Antibody Fv changes at the surface of a GNAT family N-acetyltransferase

A methionine on a target strand, just past a turn carrying a pair of aspartates, was the landmark of this site on a GNAT family N-acetyltransferase. Elsewhere the site offered a run of arginines and a patch of histidine and phenylalanine rings. All structures and outcomes here came from computation, and none was measured.

Target sequence: MSEIKPVSLLERRRFALEDDGMIIGAAHFRDFEGATGIERIFFHTTVDEEYGGQGLASTMVKFALENTIASGAKIVAVCPYVKNYVAKHREYDQHLVQPTKAHLDILPRD

Starting Fv: VH: EVQLVESGGGLVQPGGSLRLSCAASGFKEPPKVMTWVRQAPGKGLEWVSVIYARDRTFYADSVKGRFTISRHNSKNTLFLQMNSLRAEDTAVYYCARELLGGELDVWGQGTTVTVSS VL: DIQMTQSPSSLSASVGDRVTITCRASQSIYDELNWYQQKPGKAPKLLIFAADKLETGAPSRFSGSGSGTDFTLTISSLQPEDFATYYCQQGASFHILTFGQGTKLEIK

Predicted complex (target, then binder):
């Protein structure tokens, strides 16, 4: 039986979904050094379309945000999925920082 | 201590078949993701195939339908069955362990396949 | 499919030189870019992962930079053992790996 689980790949600047060694989704981030500490910018979220419709993206994002908070970092929601997620899950409000030009300037170009 | 060793290369005629092996040793647990990469003489590296847990497999278009990646039940031996070989399959074949980020951190020494009349 | 293009295809340099090699992806791969060194007759060896992380055991004179589509491998002061071929490789596609064509670094 397949067991899909979220994992931290912090040296690789992402959280991911793993299906027994196979990466099937990722939430990419970049850390910004703000005035009061690290602000983690979530800028791209993807899940392999063959795995769509299972609530996996929300499972991964929940894992990512909880790990980010536990590390003492703030959340900057740039990608549409994470923006929508934190808008619906207001328990994260005290951990949010609004995106700025400085945040956007350090993200990989598309 | 960790080691991958390929074997089974040799000279084969076009249209022939060959089976490569890759023995893994020194790993705490069998590698979850194993990959074949080849290199034609004087050319660059070319990804060939990958195998994941539960024997999910993927192939480069250039070998799809002709090559089959598999592994022993213990997962300590990786295989590449090569059928309908062509001259352009001539290469050194490496097995490697793939980490979750897609990097190949452990490589074997390679085994040479020559497809020639 | 993501295509990886290295530049230059070859270069000559002297011991002590600062050397840069570039790799360009056909679409954004964020920071999912790895660098390998291959000496003649040997298997490739991982040098850099995640664009800028030095693999354990790799010399500190090697560094990686870049993100998105444009990446650079830098050797700060070339040593005799650094004459080799260097490959970039993307890991952003699910289950597909793609290598650049390689950059051969030769003694001038």
């Amino acid at each position: 039986m397949s067991e899909i689980k979220p994992v931290s790949l912090l040296e690789r600047r992402r959280f991911a979904l793993e299906d027994d060694g196979m990466i099937i989704g990722a939430a990419h981030f970049r850390d910004f050094e703000g005035a009061t500490g690290i602000e983690r910018i979530f800028f791209h979220t993807t899940v392999d379309e063959e795995y769509g419709g299972q609530g996996l993206a929300s499972t991964m994002v929940k894992f990512a945000l909880e790990n980010t908070i536990a590390s003492g970092a703030k959340i900057v929601a740039v990608c549409p999925y994470v923006k929508n997620y934190v808008a619906k899950h207001r328990e994260y409000d005290q951990h949010l920082v609004q995106p700025t030009k400085a945040h956007l300037d350090i993200l990989p170009r598309d | 201590e960790v080691q991958l060793v390929e074997s089974g290369g040799g000279l084969v005629q076009p249209g022939g078949s060959l089976r490569l092996s890759c023995a893994a040793s020194g790993f705490k647990e069998p590698p979850k993701v194993m990959t074949w990469v080849r290199q034609a003489p004087g050319k660059g590296l070319e990804w060939v195939s990958v195998i994941y847990a539960r024997d999910r497999t993927f192939y480069a278009d250039s070998v799809k339908g002709r090559f089959t990646i598999s592994r022993h039940n213990s997962k300590n031996t990786l295989f590449l069955q090569m059928n309908s070989l062509r001259a352009e399959d001539t290469a050194v074949y490496y097995c490697a362990r793939e980490l979750l980020g897609g990097e190949l951190d452990v490589w074997g020494q390679g085994t040479t396949v020559t497809v020639s009349s | 499919d993501i295509q990886m293009t290295q530049s230059p295809s070859s270069l000559s340099a002297s011991v002590g030189d600062r050397v840069t090699i570039t790799c360009r992806a056909s679409q954004s791969i964020y920071d999912e870019l790895n660098w390998y060194q291959q000496k003649p007759g040997k298997a490739p060896k991982l040098l850099i992962f995640a664009a800028d992380k030095l693999e354990t055991g790799a010399p500190s004179r090697f560094s990686g930079s870049g993100s998105g589509t444009d990446f650079t491998l830098t050797i700060s002061s070339l040593q005799p053992e650094d004459f080799a071929t260097y490959y970039c490789q993307q890991g952003a596609s699910f289950h597909i790996l793609t290598f650049g064509q390689g950059t051969k670094l030769e003694i001038k």

Numbering ran sequentially along each chain, without an antibody scheme. Each step was made on the best design so far, the current lead, and compared with it.

Step 1. With heavy-chain p.Ala53Gly/p.Arg56Lys/p.Phe58Lys in CDR-H2, predicted binding improved. Lys56 formed salt bridges with target Asp19 and Asp20, whereas arginine had bridged Asp19, packed on Met22 and hydrogen-bonded to Tyr51. Lys58 traded phenylalanine's packing on target Met22 for a bridge to Asp48, and Gly53 only grazed Asp20. Lysines plausibly suited this acidic edge, though no change was isolated. All three were carried forward.

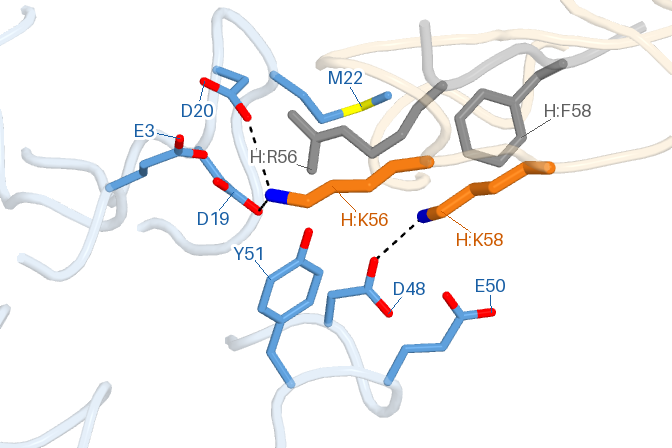
Heavy-chain p.Arg56Lys/p.Phe58Lys near target Asp19, Asp20, Met22 and Asp48, with old side chains gray, new ones orange and target residues blue. The close-ups each come from a single predicted structure, whose polar contacts are dashed; the text goes by what most predictions agree on, which may be fewer bonds.

Step 2. Given heavy-chain p.Gly53Asn/p.Lys58Thr and light-chain p.His95Tyr, predicted binding dropped sharply. Thr58 lost the bridge to target Asp48, while Asn53 remained marginal. Tyr95 kept histidine's packing on target Met22 and added a hydrogen bond to Asp48. Losing a positive charge beside the acids may have outweighed that gain, and the set was discarded.

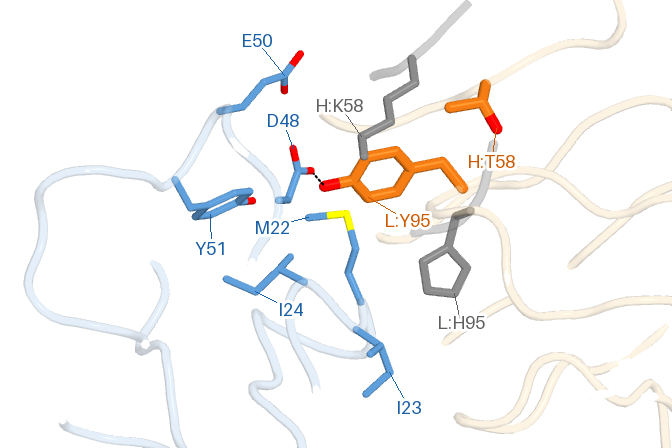
Light-chain p.His95Tyr and heavy-chain p.Lys58Thr near target Met22, Asp48 and Glu50.

Step 3. The heavy-chain p.Lys56Arg/p.Leu100Glu variant was predicted to bind less favorably than the current lead. Arg56 bridged target Asp19 but not Asp20. Glu100, in CDR-H3, kept leucine's contact with target Ile23 and lost Gly21. A carboxylate might fit poorly on that largely nonpolar spot, but either change could have been responsible.

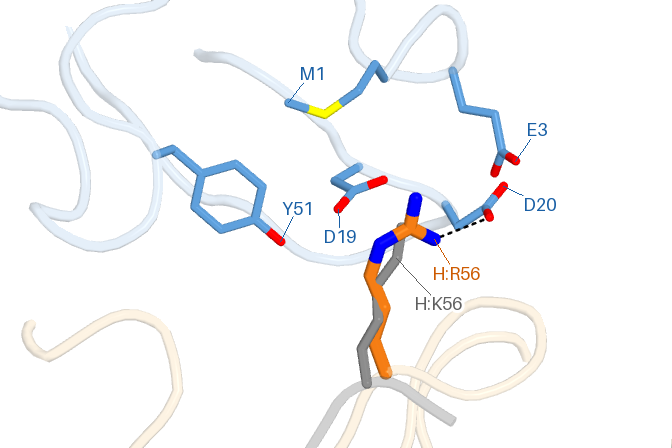
Heavy-chain p.Lys56Arg near target Asp19, Asp20 and Tyr51.

Step 4. With light-chain p.Lys53Tyr/p.Phe94Tyr, predicted binding suffered badly. Position 53 hardly reached target Glu11 either way. Phe94, in CDR-L3, had lain across target Ile23 to Gly25 and Thr46 to Asp48. Tyrosine lost Val47 but hydrogen-bonded to Thr46 and the Ala26 backbone. Burying a hydroxyl can cost more than its bonds repay, although these contacts did not explain so large a decline.

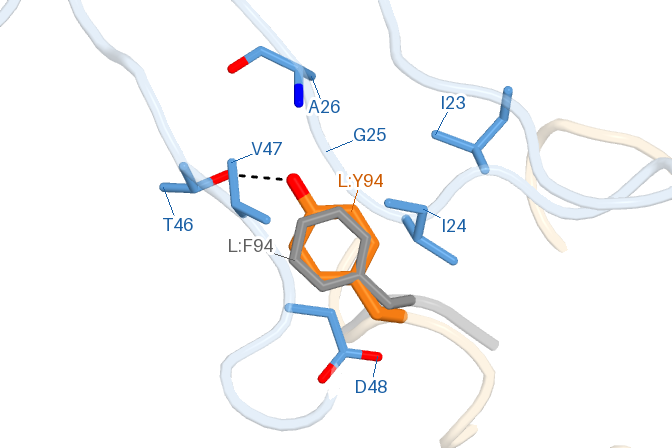
Light-chain p.Phe94Tyr near target Ile24, Ala26, Thr46 and Val47.

Step 5. Given light-chain p.Tyr30His, predicted binding stayed about level. The smaller ring still packed on target His28, Phe43 and His44, but lacked tyrosine's hydrogen bond to His44, suggesting that bond was dispensable. The current lead kept Tyr30.

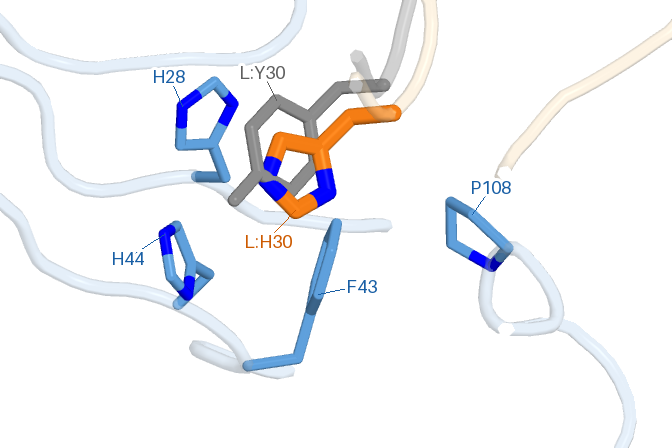
Light-chain p.Tyr30His near target His28, Phe43 and His44.

Step 6. The light-chain p.Glu32Ala variant was modelled to bind more favorably than the current lead. Glutamate had packed on target Arg14 and formed a salt bridge with it, whereas alanine scarcely reached it. Nearby, light-chain Asp31 gained packing on target Arg13, and light-chain Ala50 on Arg12. Perhaps the bridge had not repaid the cost of stripping water from the glutamate. Ala32 was carried forward.

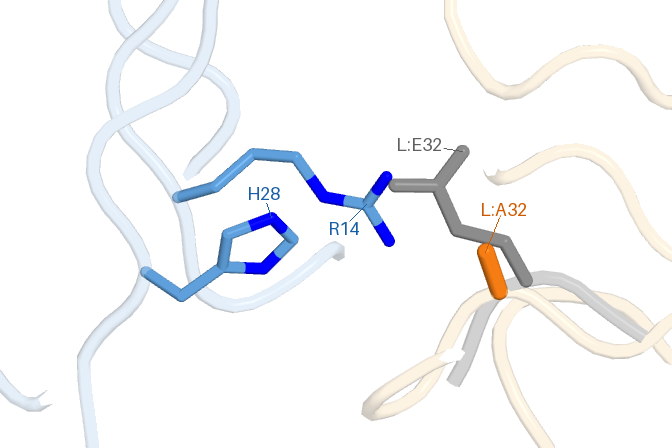
Light-chain p.Glu32Ala near target Arg14 and His28.

Step 7. With light-chain p.Phe94Met, predicted binding weakened. Methionine retained target Ile24, Gly25 and Asp48 but lost Ile23, Thr46 and Val47. A broad, flat ring apparently covered these strands better than a flexible chain, and step 4 hinted that it should also be nonpolar. Phe94 stayed.

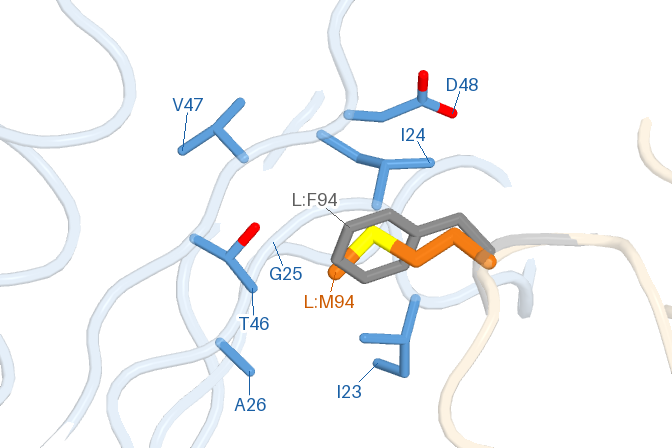
Light-chain p.Phe94Met near target Ile23, Ile24, Gly25, Thr46 and Val47.

Step 8. Given heavy-chain p.Gly101Asp and light-chain p.Asp31Gln, predicted binding fell steeply. Asp101 bridged target Arg12 and Arg14, where glycine had only brushed Arg12. Gln31 still packed on target Arg13 but lost aspartate's bridges to Arg13 and Arg30. The bridge from heavy-chain Lys32 to target Glu18 also disappeared. A side chain at 101 may have disturbed CDR-H3, but the changes were not separated, and neither was kept.

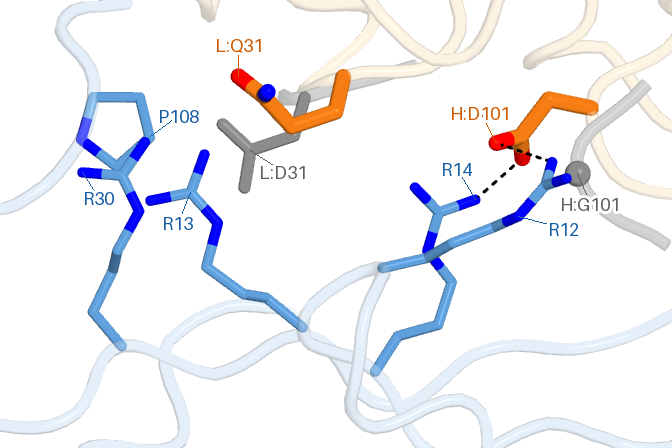
Light-chain p.Asp31Gln and heavy-chain p.Gly101Asp near target Arg12, Arg13, Arg14 and Arg30.

Step 9. The heavy-chain p.Lys58Arg variant was computed to bind about as favorably as the current lead. Lys58 was by then bridging target Glu50, and arginine did the same. The charge seemed to matter more than the group carrying it, and lysine stayed.

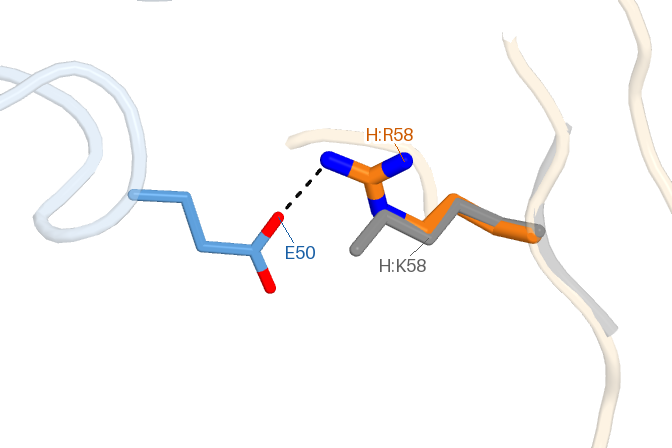
Heavy-chain p.Lys58Arg near target Glu50.

Step 10. With heavy-chain p.Gly102Gln and light-chain p.Ala92Tyr, predicted binding improved. Position 102 had no lasting target contact before or after. Tyr92 reached where alanine had not, packing on target His28 and His44 and hydrogen-bonding to His44. That extra ring against the histidines was the likelier explanation, though it was not tested alone. Both changes were carried forward.

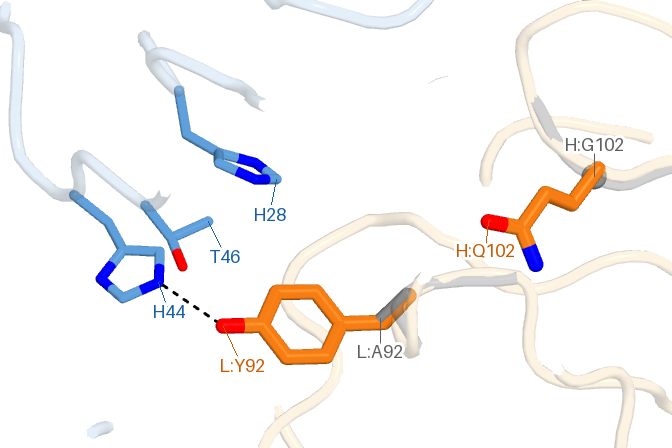
Light-chain p.Ala92Tyr and heavy-chain p.Gly102Gln, with target His28, His44 and Thr46.

Step 11. Given heavy-chain p.Lys56Arg and light-chain p.Tyr92Ala, predicted binding dropped. Ala92 gave up the target histidines. Arg56 kept target Asp19 and gained Tyr51, but lost the Asp20 bridge and a hydrogen bond to Ser2. Heavy-chain Tyr52 also lost its own bond to target Tyr51. The result fitted steps 1, 3 and 10 without showing which reversal cost more.

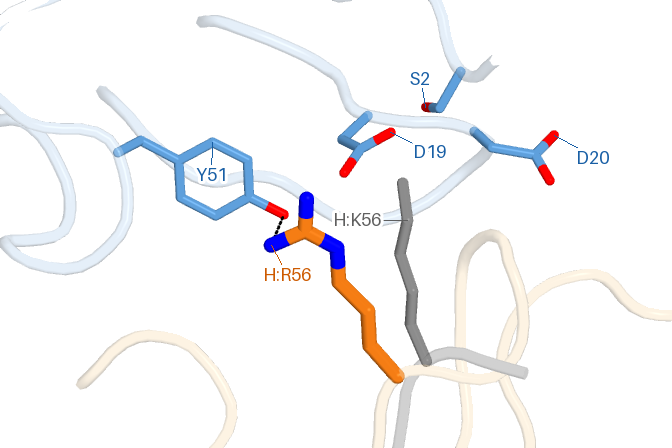
Heavy-chain p.Lys56Arg near target Ser2, Asp19, Asp20 and Tyr51.

Step 12. The variant with heavy-chain p.Leu100His and light-chain p.Tyr30Asn was modelled to bind about as well as the current lead. His100 kept target Leu9 and Ile23, lost Gly21, and hydrogen-bonded to Glu18 where leucine had packed. Asn30 kept target His28 and Phe43, adding a hydrogen bond to His28 but losing His44 and Pro108. Both positions appeared to tolerate neutral polar residues, unless the effects cancelled. Neither change was adopted.

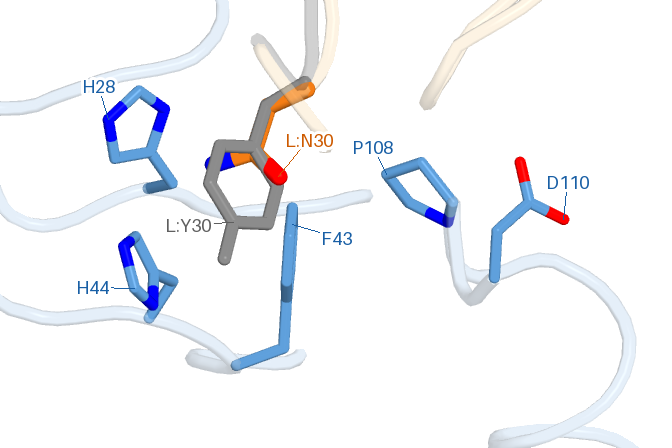
Light-chain p.Tyr30Asn near target His28, Phe43, His44 and Pro108.

Step 13. With heavy-chain p.Tyr52Val and light-chain p.Tyr92Asn, predicted binding suffered heavily. Val52 packed on target Gly21 and Met22 but lost tyrosine's contact with Asp19 and hydrogen bond to Tyr51. Asn92 only skimmed target His28 and lost His44. The shorter side chains probably could not span the gaps the rings had filled, and both tyrosines stayed.

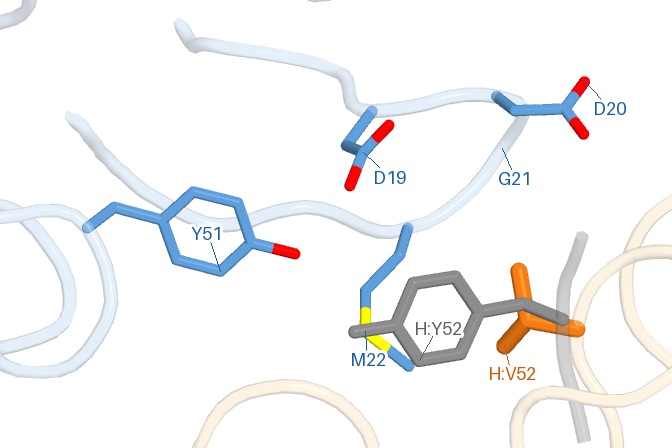
Heavy-chain p.Tyr52Val near target Asp19, Gly21, Met22 and Tyr51.

Step 14. Given heavy-chain p.Gly101Gln and light-chain p.Phe49Met/p.Asp52Asn, predicted binding dropped a long way. Gln101 gained packing on target Arg12. Met49 lost nearly all of phenylalanine's packing on target Glu11 and Arg12, and uncharged Asn52 lost the Arg13 bridge. Any of these could have contributed, including the replacement of Gly101, as in step 8. The set was discarded.

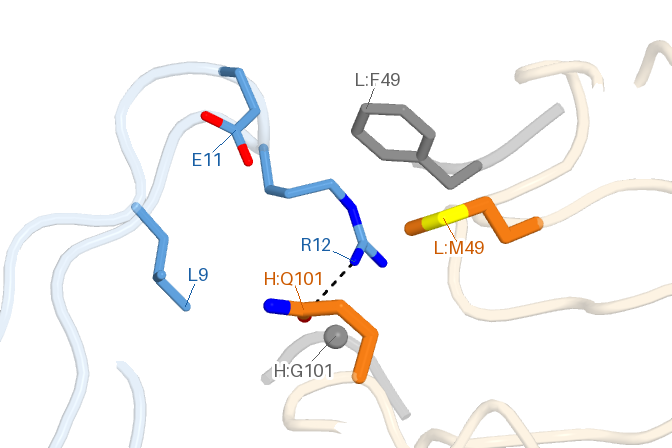
Heavy-chain p.Gly101Gln and light-chain p.Phe49Met near target Leu9, Glu11 and Arg12.

Step 15. The light-chain p.Asp52Tyr variant was predicted to bind less favorably than the current lead. Tyrosine packed on target Arg13, where aspartate had formed a salt bridge. This single change suggested, in line with step 14, that the position needed a negative charge more than bulk. Asp52 stayed.

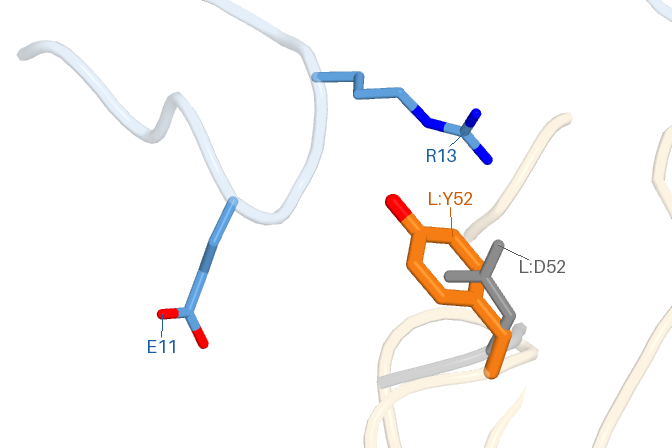
Light-chain p.Asp52Tyr near target Glu11 and Arg13.

Step 16. With light-chain p.Ser28Ala/p.Asp31Gln/p.Ala32Arg, predicted binding was essentially unaffected. Ala28 kept target Asp110 but lost serine's hydrogen bond to the Arg109 backbone. Gln31 replaced the bridges to target Arg13 and Arg30 with hydrogen bonds. Arg32 packed on target Arg14 despite their like charges, and hydrogen-bonded to His28. Gains may have offset losses, but Gln31 was evidently tolerable here, which cast more suspicion on Asp101 in step 8. The current lead stood.

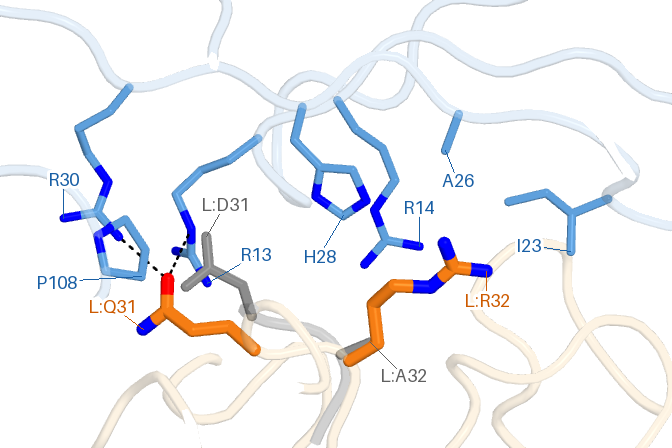
Light-chain p.Asp31Gln/p.Ala32Arg near target Arg13, Arg14, His28 and Arg30.

The best design overall came from step 10 and carried heavy-chain p.Ala53Gly/p.Arg56Lys/p.Phe58Lys/p.Gly102Gln with light-chain p.Glu32Ala/p.Ala92Tyr. It was predicted to bind far better than the start, with a confidently modelled interface.

Final Fv: VH: EVQLVESGGGLVQPGGSLRLSCAASGFKEPPKVMTWVRQAPGKGLEWVSVIYGRDKTKYADSVKGRFTISRHNSKNTLFLQMNSLRAEDTAVYYCARELLGQELDVWGQGTTVTVSS VL: DIQMTQSPSSLSASVGDRVTITCRASQSIYDALNWYQQKPGKAPKLLIFAADKLETGAPSRFSGSGSGTDFTLTISSLQPEDFATYYCQQGYSFHILTFGQGTKLEIK

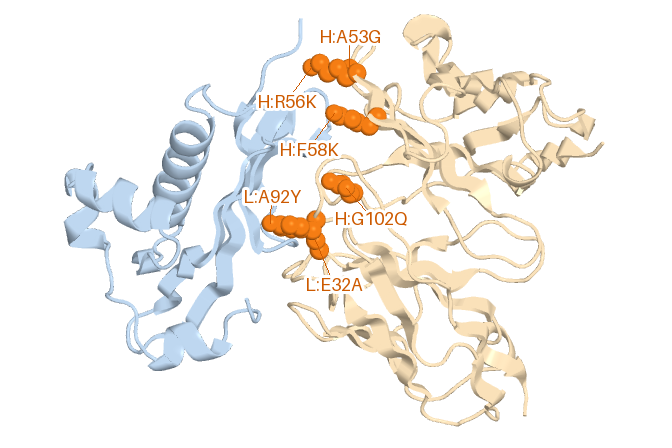
The whole final complex, with the target pale blue, the binder pale orange and side chains that differ from the start as orange spheres.

Taken together, the predictions favored positive charge along the target's acidic edge: heavy-chain Lys56 facing Asp19 and Asp20, and lysine or arginine at heavy-chain 58 facing Glu50. They favored rings on the broader surfaces, most clearly light-chain Phe94 across the target strands around Gly25 and Val47. Evidence from combined changes also supported heavy-chain Tyr52 by target Met22 and Tyr51, light-chain Tyr92 on target His28 and His44, and light-chain Phe49 on target Arg12.

Near the target's arginines, the predictions favored acids only in particular places. Light-chain Asp52 was worth keeping against Arg13, while alanine beat glutamate at light-chain 32 beside Arg14. Light-chain 30 was permissive. The changes to avoid were replacing light-chain Phe94 or Asp52 and, less certainly, shrinking the other favored rings, putting arginine at heavy-chain 56 or an acid at heavy-chain 100, or giving heavy-chain Gly101 a side chain.